The target is a bacterial DNA-binding protein of the MmcQ/YjbR family. The site considered here spans a helical surface and neighboring strands and loops.

Target sequence: MTPNDVRKLALSLPEAEEQAHFDKPSFRVRGKIFATLWEKEKRAVLKLSLEEQEAFVKLQPEVFAVTPWGHQGWTSVELARVDRALLGKLLVEAWRRIAPKRVVAAWDAAHPRAPAK

The starting binder, a 73-residue minibinder: QSVEEVLEYLLRRGDPRARRIIRKVIKYMKRNNPSRKTQARVILKLLAFFRANNRENDDDDDDDDDPFEKELQ

Modelled complex:
Amino acid sequence: MTPNDVRKLALSLPEAEEQAHFDKPSFRVRGKIFATLWEKEKRAVLKLSLEEQEAFVKLQPEVFAVTPWGHQGWTSVELARVDRALLGKLLVEAWRRIAPKRVVAAWDAAHPRAPAK
Amino acid sequence: QSVEEVLEYLLRRGDPRARRIIRKVIKYMKRNNPSRKTQARVILKLLAFFRANNRENDDDDDDDDDPFEKELQ
């Protein structure tokens, strides 16, 4: 998975906008960041729940690492090693966590969730 | 195996309904020994299910105090 793949997916989400966060691209809903790109390093930093972070850092420590802001869920992802489908779902969950509930509800109605497979 | 450690962690934090589901997932993992990709996907699905069933426990931190906004470079 490439940084540009992450950018396209993030910007496909309702109300998501790209904005610089210092010297790095960030993706935001109404000013709140849910992900940033570290393009030179081929990494993305996503806001995961603490449960997601704990789980994936344990499951795949070669892919997921806690950042200095990890107590808030900010988690580094090696884009060359991450499963594409997994990162896509985590990115949607990060967006879902910060987007207005009305916007999320409209998204869910348009994208019906089957039970997790 | 690290998937077992993750499931045990989740089991200790879960309510009785969550624990029942997690025990079924543990049994599945032991019987099937799935690939690392499948393990990760199953864990994500489990976490998403708990999120959907635990909506009243959505504690948002105060956004104006996000240290990521102020300190990440």
């Amino acid at each position: 998975m490439t940084p540009n793949d992450v950018r396209k997916l993030a910007l496909s989400l309702p109300e998501a906008e790209e904005q610089a966060h210092f010297d790095k691209p960030s993706f935001r809903v109404r000013g709140k960041i849910f992900a940033t790109l570290w393009e030179k390093e081929k990494r993305a930093v996503l806001k995961l729940s603490l449960e997601e972070q704990e789980a994936f850092v344990k499951l795949q420590p070669e892919v997921f690492a806690v950042t200095p802001w990890g107590h808030q869920g900010w988690t580094s992802v090696e884009l060359a090693r991450v499963d594409r489908a997994l990162l896509g779902k985590l990115l949607v969950e990060a967006w879902r966590r910060i987007a207005p509930k009305r916007v999320v509800a409209a998204w869910d109605a348009a994208h019906p969730r089957a039970p997790a497979k | 195996q690290s998937v077992e450690e993750v499931l045990e962690y989740l089991l200790r934090r879960g309510d009785p309904r969550a624990r029942r589901i997690i025990r079924k997932v543990i049994k599945y993992m032991k019987r099937n020994n799935p690939s690392r990709k499948t393990q990760a996907r199953v864990i994500l699905k489990l976490l998403a299910f708990f999120r959907a069933n635990n909506r009243e426990n959505d504690d948002d931190d105060d956004d104006d105090d996000d240290p990521f906004e102020k300190e990440l470079q």

Every structure and outcome here is computed, with no experiment behind it. Each trial mutates the binder and is compared with the current lead, the best design so far. The first lead is the starting design, which has no reliably modelled position on the target.

## Trial 1: positions 25 and 37

Problem: What follows from V to A at position 25, in helix 2, and K to E at position 37, in helix 3?

Solution: Predicted binding is weaker, and both mutations are dropped. One shrinks a hydrophobic side chain and the other reverses a charge, but neither design docks convincingly, so contacts cannot explain the loss.

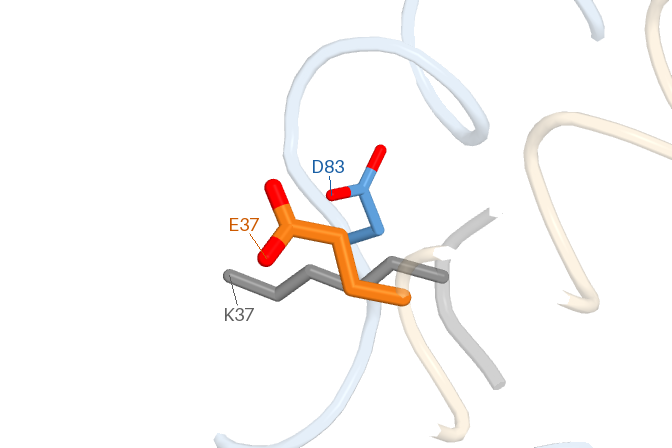
K to E at position 37 is shown with target D83, with the old side chain gray, the new one orange and target residues blue. Throughout, dashed lines are the polar contacts of just the one model drawn; the discussion ignores those that don't recur across predictions.

## Trial 2: positions 5 and 9

Problem: In helix 1, what do E to D at position 5 and Y to W at position 9 do?

Solution: Predicted affinity rises, and both mutations are kept. The binder now has a defined pose, with W9 against target E51 and E54 and D5 making no lasting contact. The broad tryptophan ring may cover the carbon stems of those glutamates, though neither mutation is tested alone.

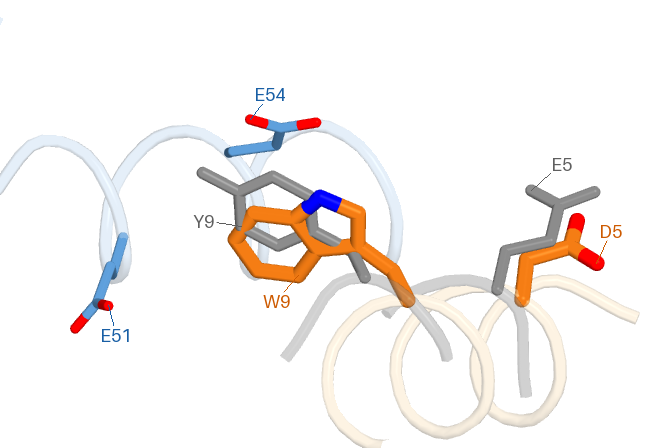
Y to W at position 9 and E to D at position 5 appear with target E51 and E54.

## Trial 3: position 2

Problem: How does S to F at position 2, in helix 1, fare?

Solution: The result is a large predicted loss, so serine stays. S2 grazes target K58 and L59, whereas the F2 variant has no dependable pose. The aromatic ring is probably too bulky for this spot.

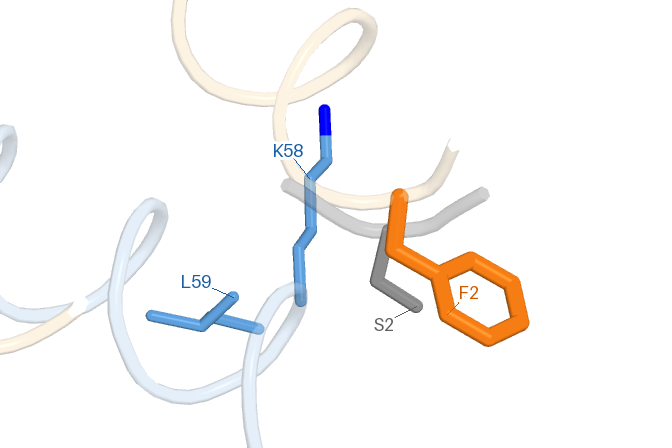
S to F at position 2 is drawn with target K58 and L59.

## Trial 4: positions 59 and 67

Problem: What comes of D to A at position 59, in a loop, with P to E at position 67, in helix 4?

Solution: Predicted binding is about the same, and neither is kept. Alanine gives up the contact of binder D59 with target K101. Where P67 had no regular partner, E67 hydrogen-bonds to target H71 and, through a backbone bond, to Q72. Binder I43 and E69 also gain contacts, so gains and losses may cancel.

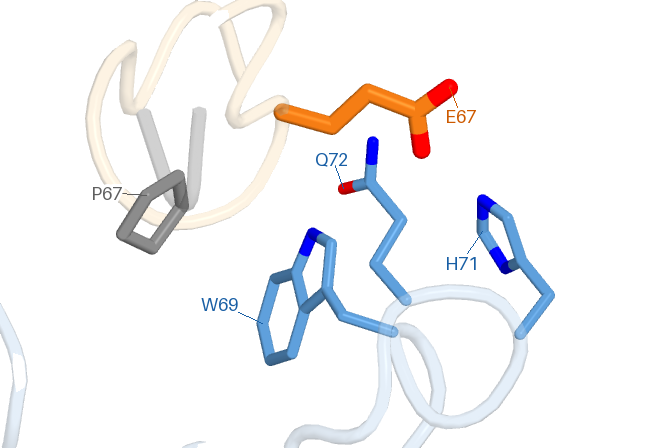
P to E at position 67 is shown with target W69, H71 and Q72, the old binder overlaid on the new pose.

## Trial 5: positions 70 and 73

Problem: What is the effect of K to S at position 70, in helix 4, and Q to I at position 73, the chain's end?

Solution: Predicted affinity hardly moves, and the lead stands. Unlike the unengaged K70, S70 hydrogen-bonds to target H21 and W69. I73 retains the glutamine's contact with target W69, adds W74, and makes backbone hydrogen bonds with T36 and W38. Extra contacts at this end evidently need not improve the prediction.

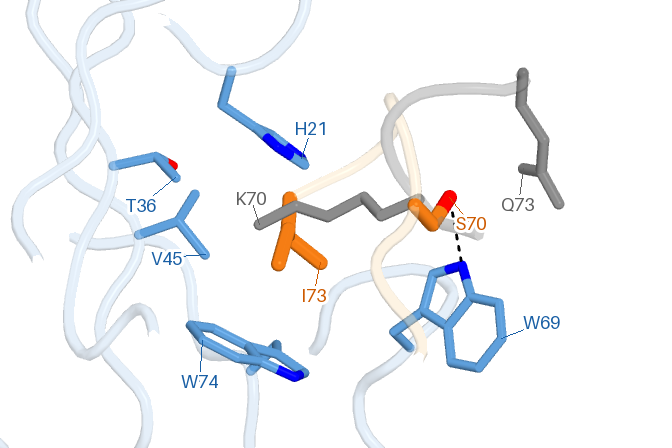
Q to I at position 73 and K to S at position 70 appear with target H21, T36, V45, W69 and W74, the old binder overlaid on the new pose.

## Trial 6: positions 47 and 69

Problem: How does the design respond to L to W at position 47, in helix 3, and E to D at position 69, in helix 4?

Solution: The modelled interaction gets much weaker, and both are discarded. L47 lies against target E51 and E52, while binder E69 has no persistent contact. The variant no longer docks reliably. Crowding by tryptophan is the likelier cause, though it is not isolated.

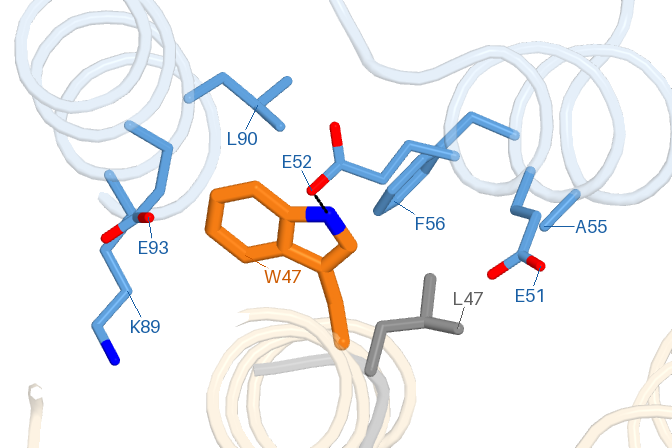
L to W at position 47 is drawn with target E51, E52, A55, F56, K89, L90 and E93.

## Trial 7: positions 41 and 68

Problem: What happens with R to M at position 41, in helix 3, and F to S at position 68, in helix 4?

Solution: Predicted binding is stronger, and this pair joins the lead. R41 forms a salt bridge with target D83; M41 instead nestles against target A85, L86 and K89. S68 loses the phenylalanine's contacts with target H21, while binder L72 reaches target T36. Flexible, nonpolar methionine plausibly suits the alanine, leucine and lysine stem, but the gain belongs to the pair.

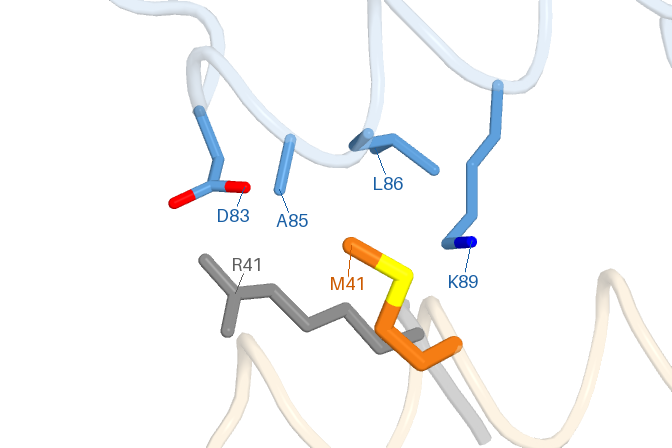
R to M at position 41 is shown with target D83, A85, L86 and K89.

## Trial 8: positions 9 and 36

Problem: What results from W to Y at position 9, in helix 1, and R to I at position 36, in helix 3?

Solution: Predicted affinity falls sharply, so the lead is unchanged. Y9 still meets target E51 and E54 but loses the tryptophan's contact with K58. I36 rests on target L59 and Q60, which R36 only brushes. The smaller ring may cover too little surface, and losing the arginine may also matter.

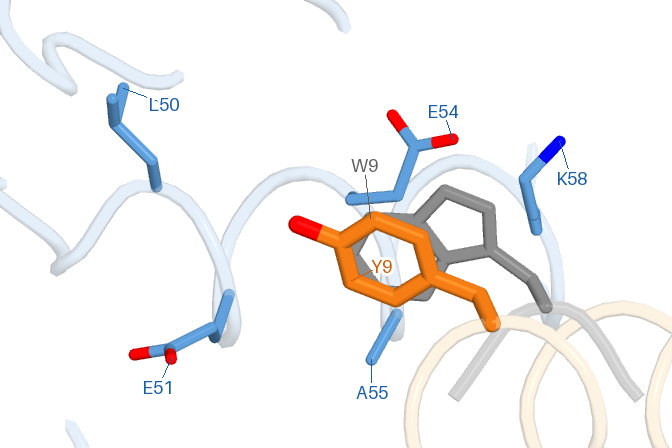
W to Y at position 9 appears with target L50, E51, E54, A55 and K58.

## Trial 9: positions 6 and 44

Problem: What do V to I at position 6, in helix 1, and L to I at position 44, in helix 3, bring?

Solution: The pair is computed to be strongly unfavorable and is dropped. V6 sits against target A55, K58 and L59, and L44 against target F56 and K89. With the isoleucines, the pose becomes uncertain. An added carbon or a shifted branch may be enough to spoil a close fit.

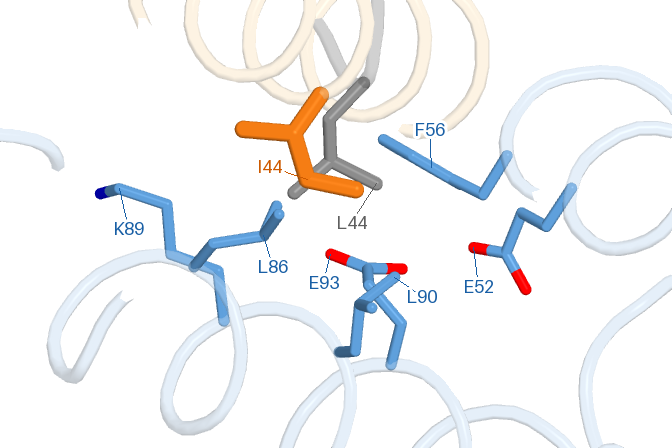
L to I at position 44 is drawn with target E52, F56, L86, K89, L90 and E93.

## Trial 10: positions 47 and 71

Problem: How do L to Y at position 47, in helix 3, and E to P at position 71, in helix 4, turn out?

Solution: Predicted binding is far weaker, and neither is retained. In the lead, L47 touches target E51 and E52, while E71 touches target Q72 and makes a backbone hydrogen bond with W69. The variant has no trustworthy pose. As in trial 6, an aromatic ring at 47 may be too large, although proline could also disrupt helix 4.

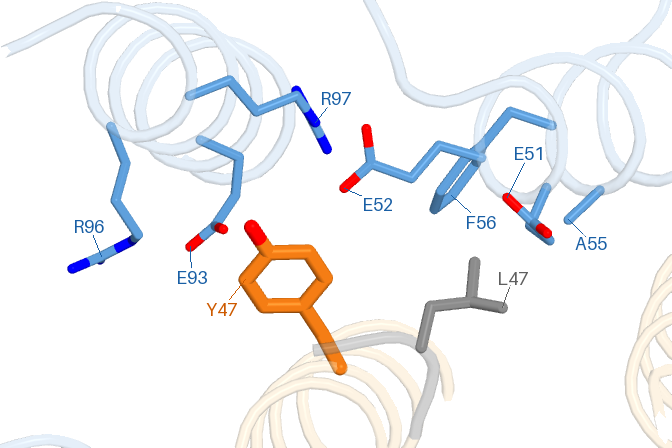
L to Y at position 47 is shown with target E51, E52, A55, F56, E93, R96 and R97, the variant overlaid on the earlier design's pose.

## Trial 11: positions 37 and 62

Problem: What is the outcome of K to G at position 37, in helix 3, and D to S at position 62, in a loop?

Solution: The modelled interaction is essentially unchanged, and the lead stays. Glycine removes the salt bridge from K37 to target D83, and serine loses the faint contact of D62 with target R97. The bridge therefore seems dispensable.

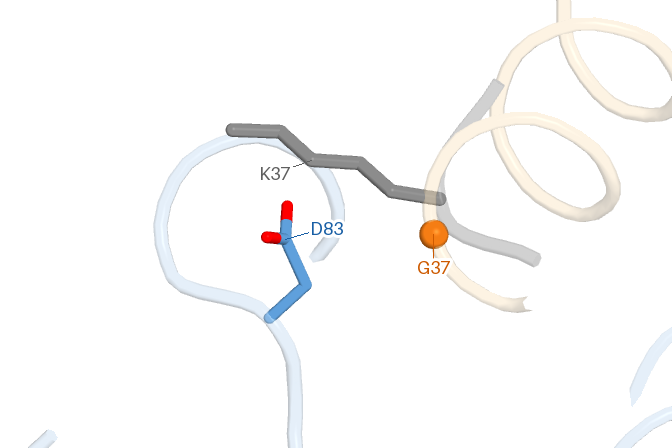
K to G at position 37 appears with target D83.

## Trial 12: positions 37 and 40

Problem: Within helix 3, what follows from K to N at position 37 and A to V at position 40?

Solution: A large predicted loss rules out the pair. K37 pairs with target D83 and A40 sits against target L86, but the variant finds no settled pose. Since trial 11 tolerates losing the lysine, the likelier cause is valine crowding a space suited to alanine.

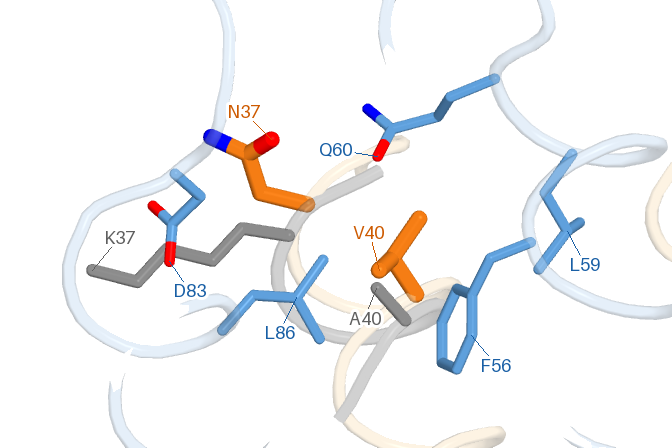
A to V at position 40 and K to N at position 37 are drawn with target F56, L59, Q60, D83 and L86.

## Trial 13: positions 9 and 36

Problem: What happens when W to F at position 9 accompanies R to I at position 36?

Solution: Predicted affinity falls, and both are dropped. F9 keeps target E54 and K58 but loses E51, I36 again settles against target L59 and Q60, and the pose shifts. Tyrosine and phenylalanine each miss part of what tryptophan spans. Both come with I36, however, so ring size is not proven responsible.

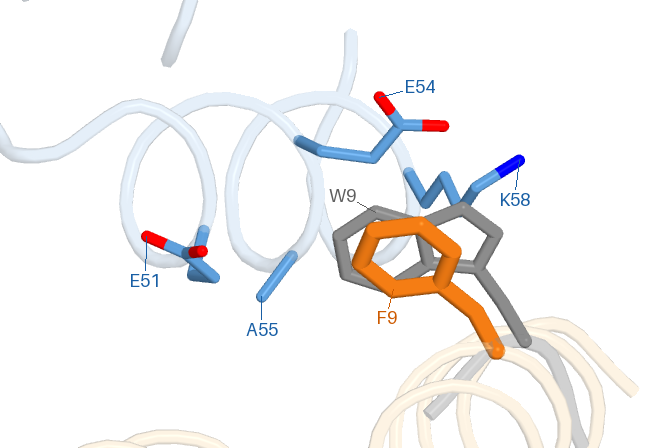
W to F at position 9 is shown with target E51, E54, A55 and K58.

## Trial 14: position 67

Problem: What does P to E at position 67, in helix 4, do on its own?

Solution: It is computed to be favorable and enters the lead. P67 skims target Q72 and E67 has no consistent partner, so direct contacts do not explain the gain. Elsewhere, binder W9 adds target A55, and binder E71 engages target H21 and W69. Removing proline may let helix 4 settle differently. Trial 4's neutral result involves a second mutation and an earlier lead.

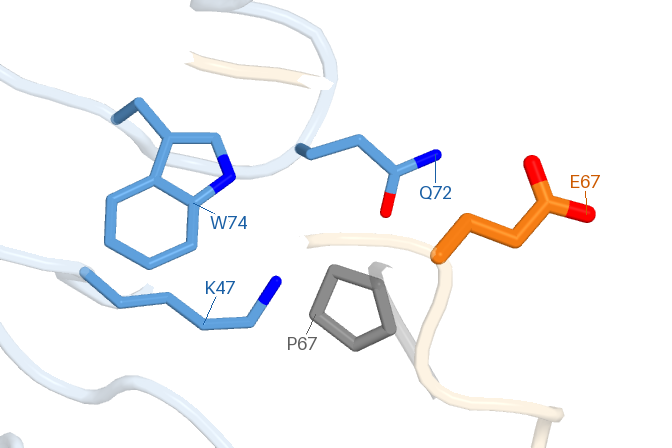
P to E at position 67 appears with target K47, Q72 and W74.

## Trial 15: position 43

Problem: How does I to M at position 43, in helix 3, affect the design?

Solution: The modelled interaction gets far weaker, so isoleucine remains. I43 leans on target L59, while the M43 variant cannot be placed reliably. Both side chains are hydrophobic, which suggests that isoleucine's compact, branched shape matters.

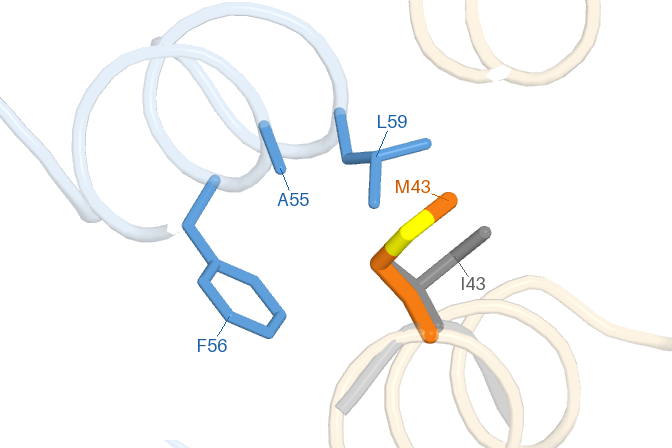
I to M at position 43 is drawn with target A55, F56 and L59.

## Trial 16: position 55

Problem: What comes of R to K at position 55, in a loop?

Solution: Predicted binding holds about level, and the mutation is not kept. Neither side chain stays in contact with the target, and the positive charge is preserved, so little change makes sense.

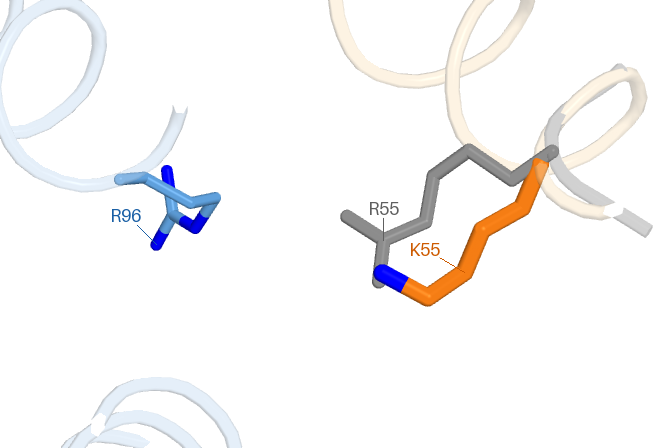
R to K at position 55 is shown with target R96.

## Trial 17: positions 2 and 48

Problem: What results from S to P at position 2, in helix 1, and A to Q at position 48, in helix 3?

Solution: There is a predicted gain, and both are kept. P2 preserves the serine's contact with target L59, and proline often suits the start of a helix. Q48 lies against target E93 and hydrogen-bonds to it, where A48 has no stable contact. Binder E71 loses hydrogen bonds to target H21 and W74. Either mutation could account for the improvement.

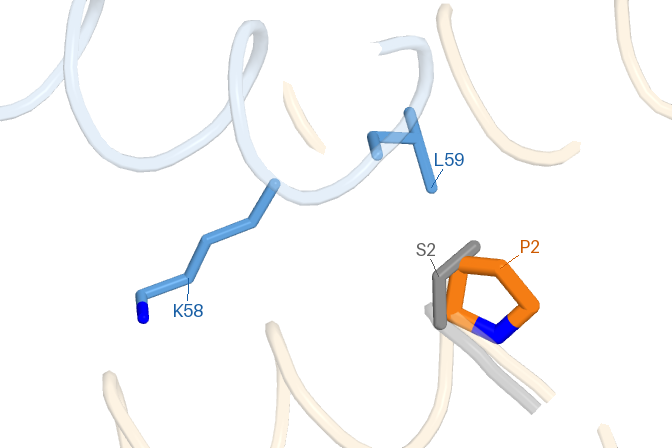
S to P at position 2 appears with target K58 and L59.

## The resulting design

The best design overall comes from trial 17 and carries the mutations of trials 2, 7, 14 and 17. Its predicted binding is far stronger than the start's, and its interface is modelled with confidence.

Final sequence: QPVEDVLEWLLRRGDPRARRIIRKVIKYMKRNNPSRKTQAMVILKLLQFFRANNRENDDDDDDDDDESEKELQ

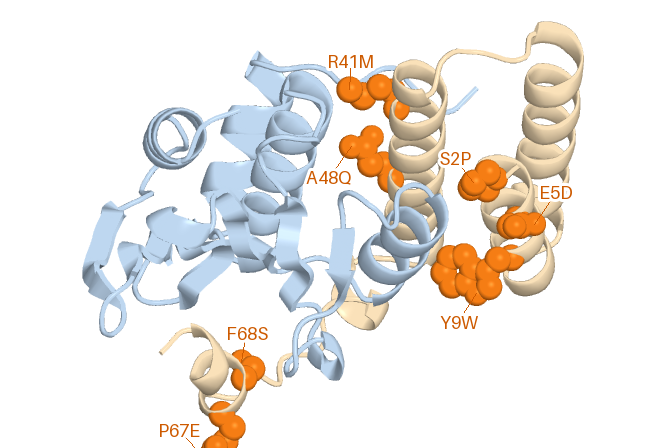
The final complex shows the target in pale blue, the binder in pale orange and side chains that differ from the start as orange spheres.

## What this target wants

The predictions favor a closely fitted, largely nonpolar face built from binder helices 1 and 3. In helix 1, compact P2, V3 and V6 gather around target L59, while the broad ring of W9 spans target E51, E54, A55 and K58. In helix 3, small A40 and flexible M41 meet target L86, branched I43 meets target L59, and leucines 44 and 47 meet target F56 and E52, respectively.

Polar side chains border this core. Binder Q48 hydrogen-bonds to target E93, and binder R13, R36 and R51 form salt bridges with target E51, E62 and E52, respectively, though none is tested alone. The salt bridge from binder K37 looks optional, and extra contacts near the chain's end bring no dependable predicted gain. At position 67, the predictions prefer glutamate to proline.

The clearest things to avoid are phenylalanine at 2 and methionine at 43. Paired mutations also argue, less directly, against aromatics at 47, valine at 40, isoleucine at 6 or 44, and smaller rings at 9 combined with isoleucine at 36. In this core, the predictions favor matching shape as well as hydrophobicity.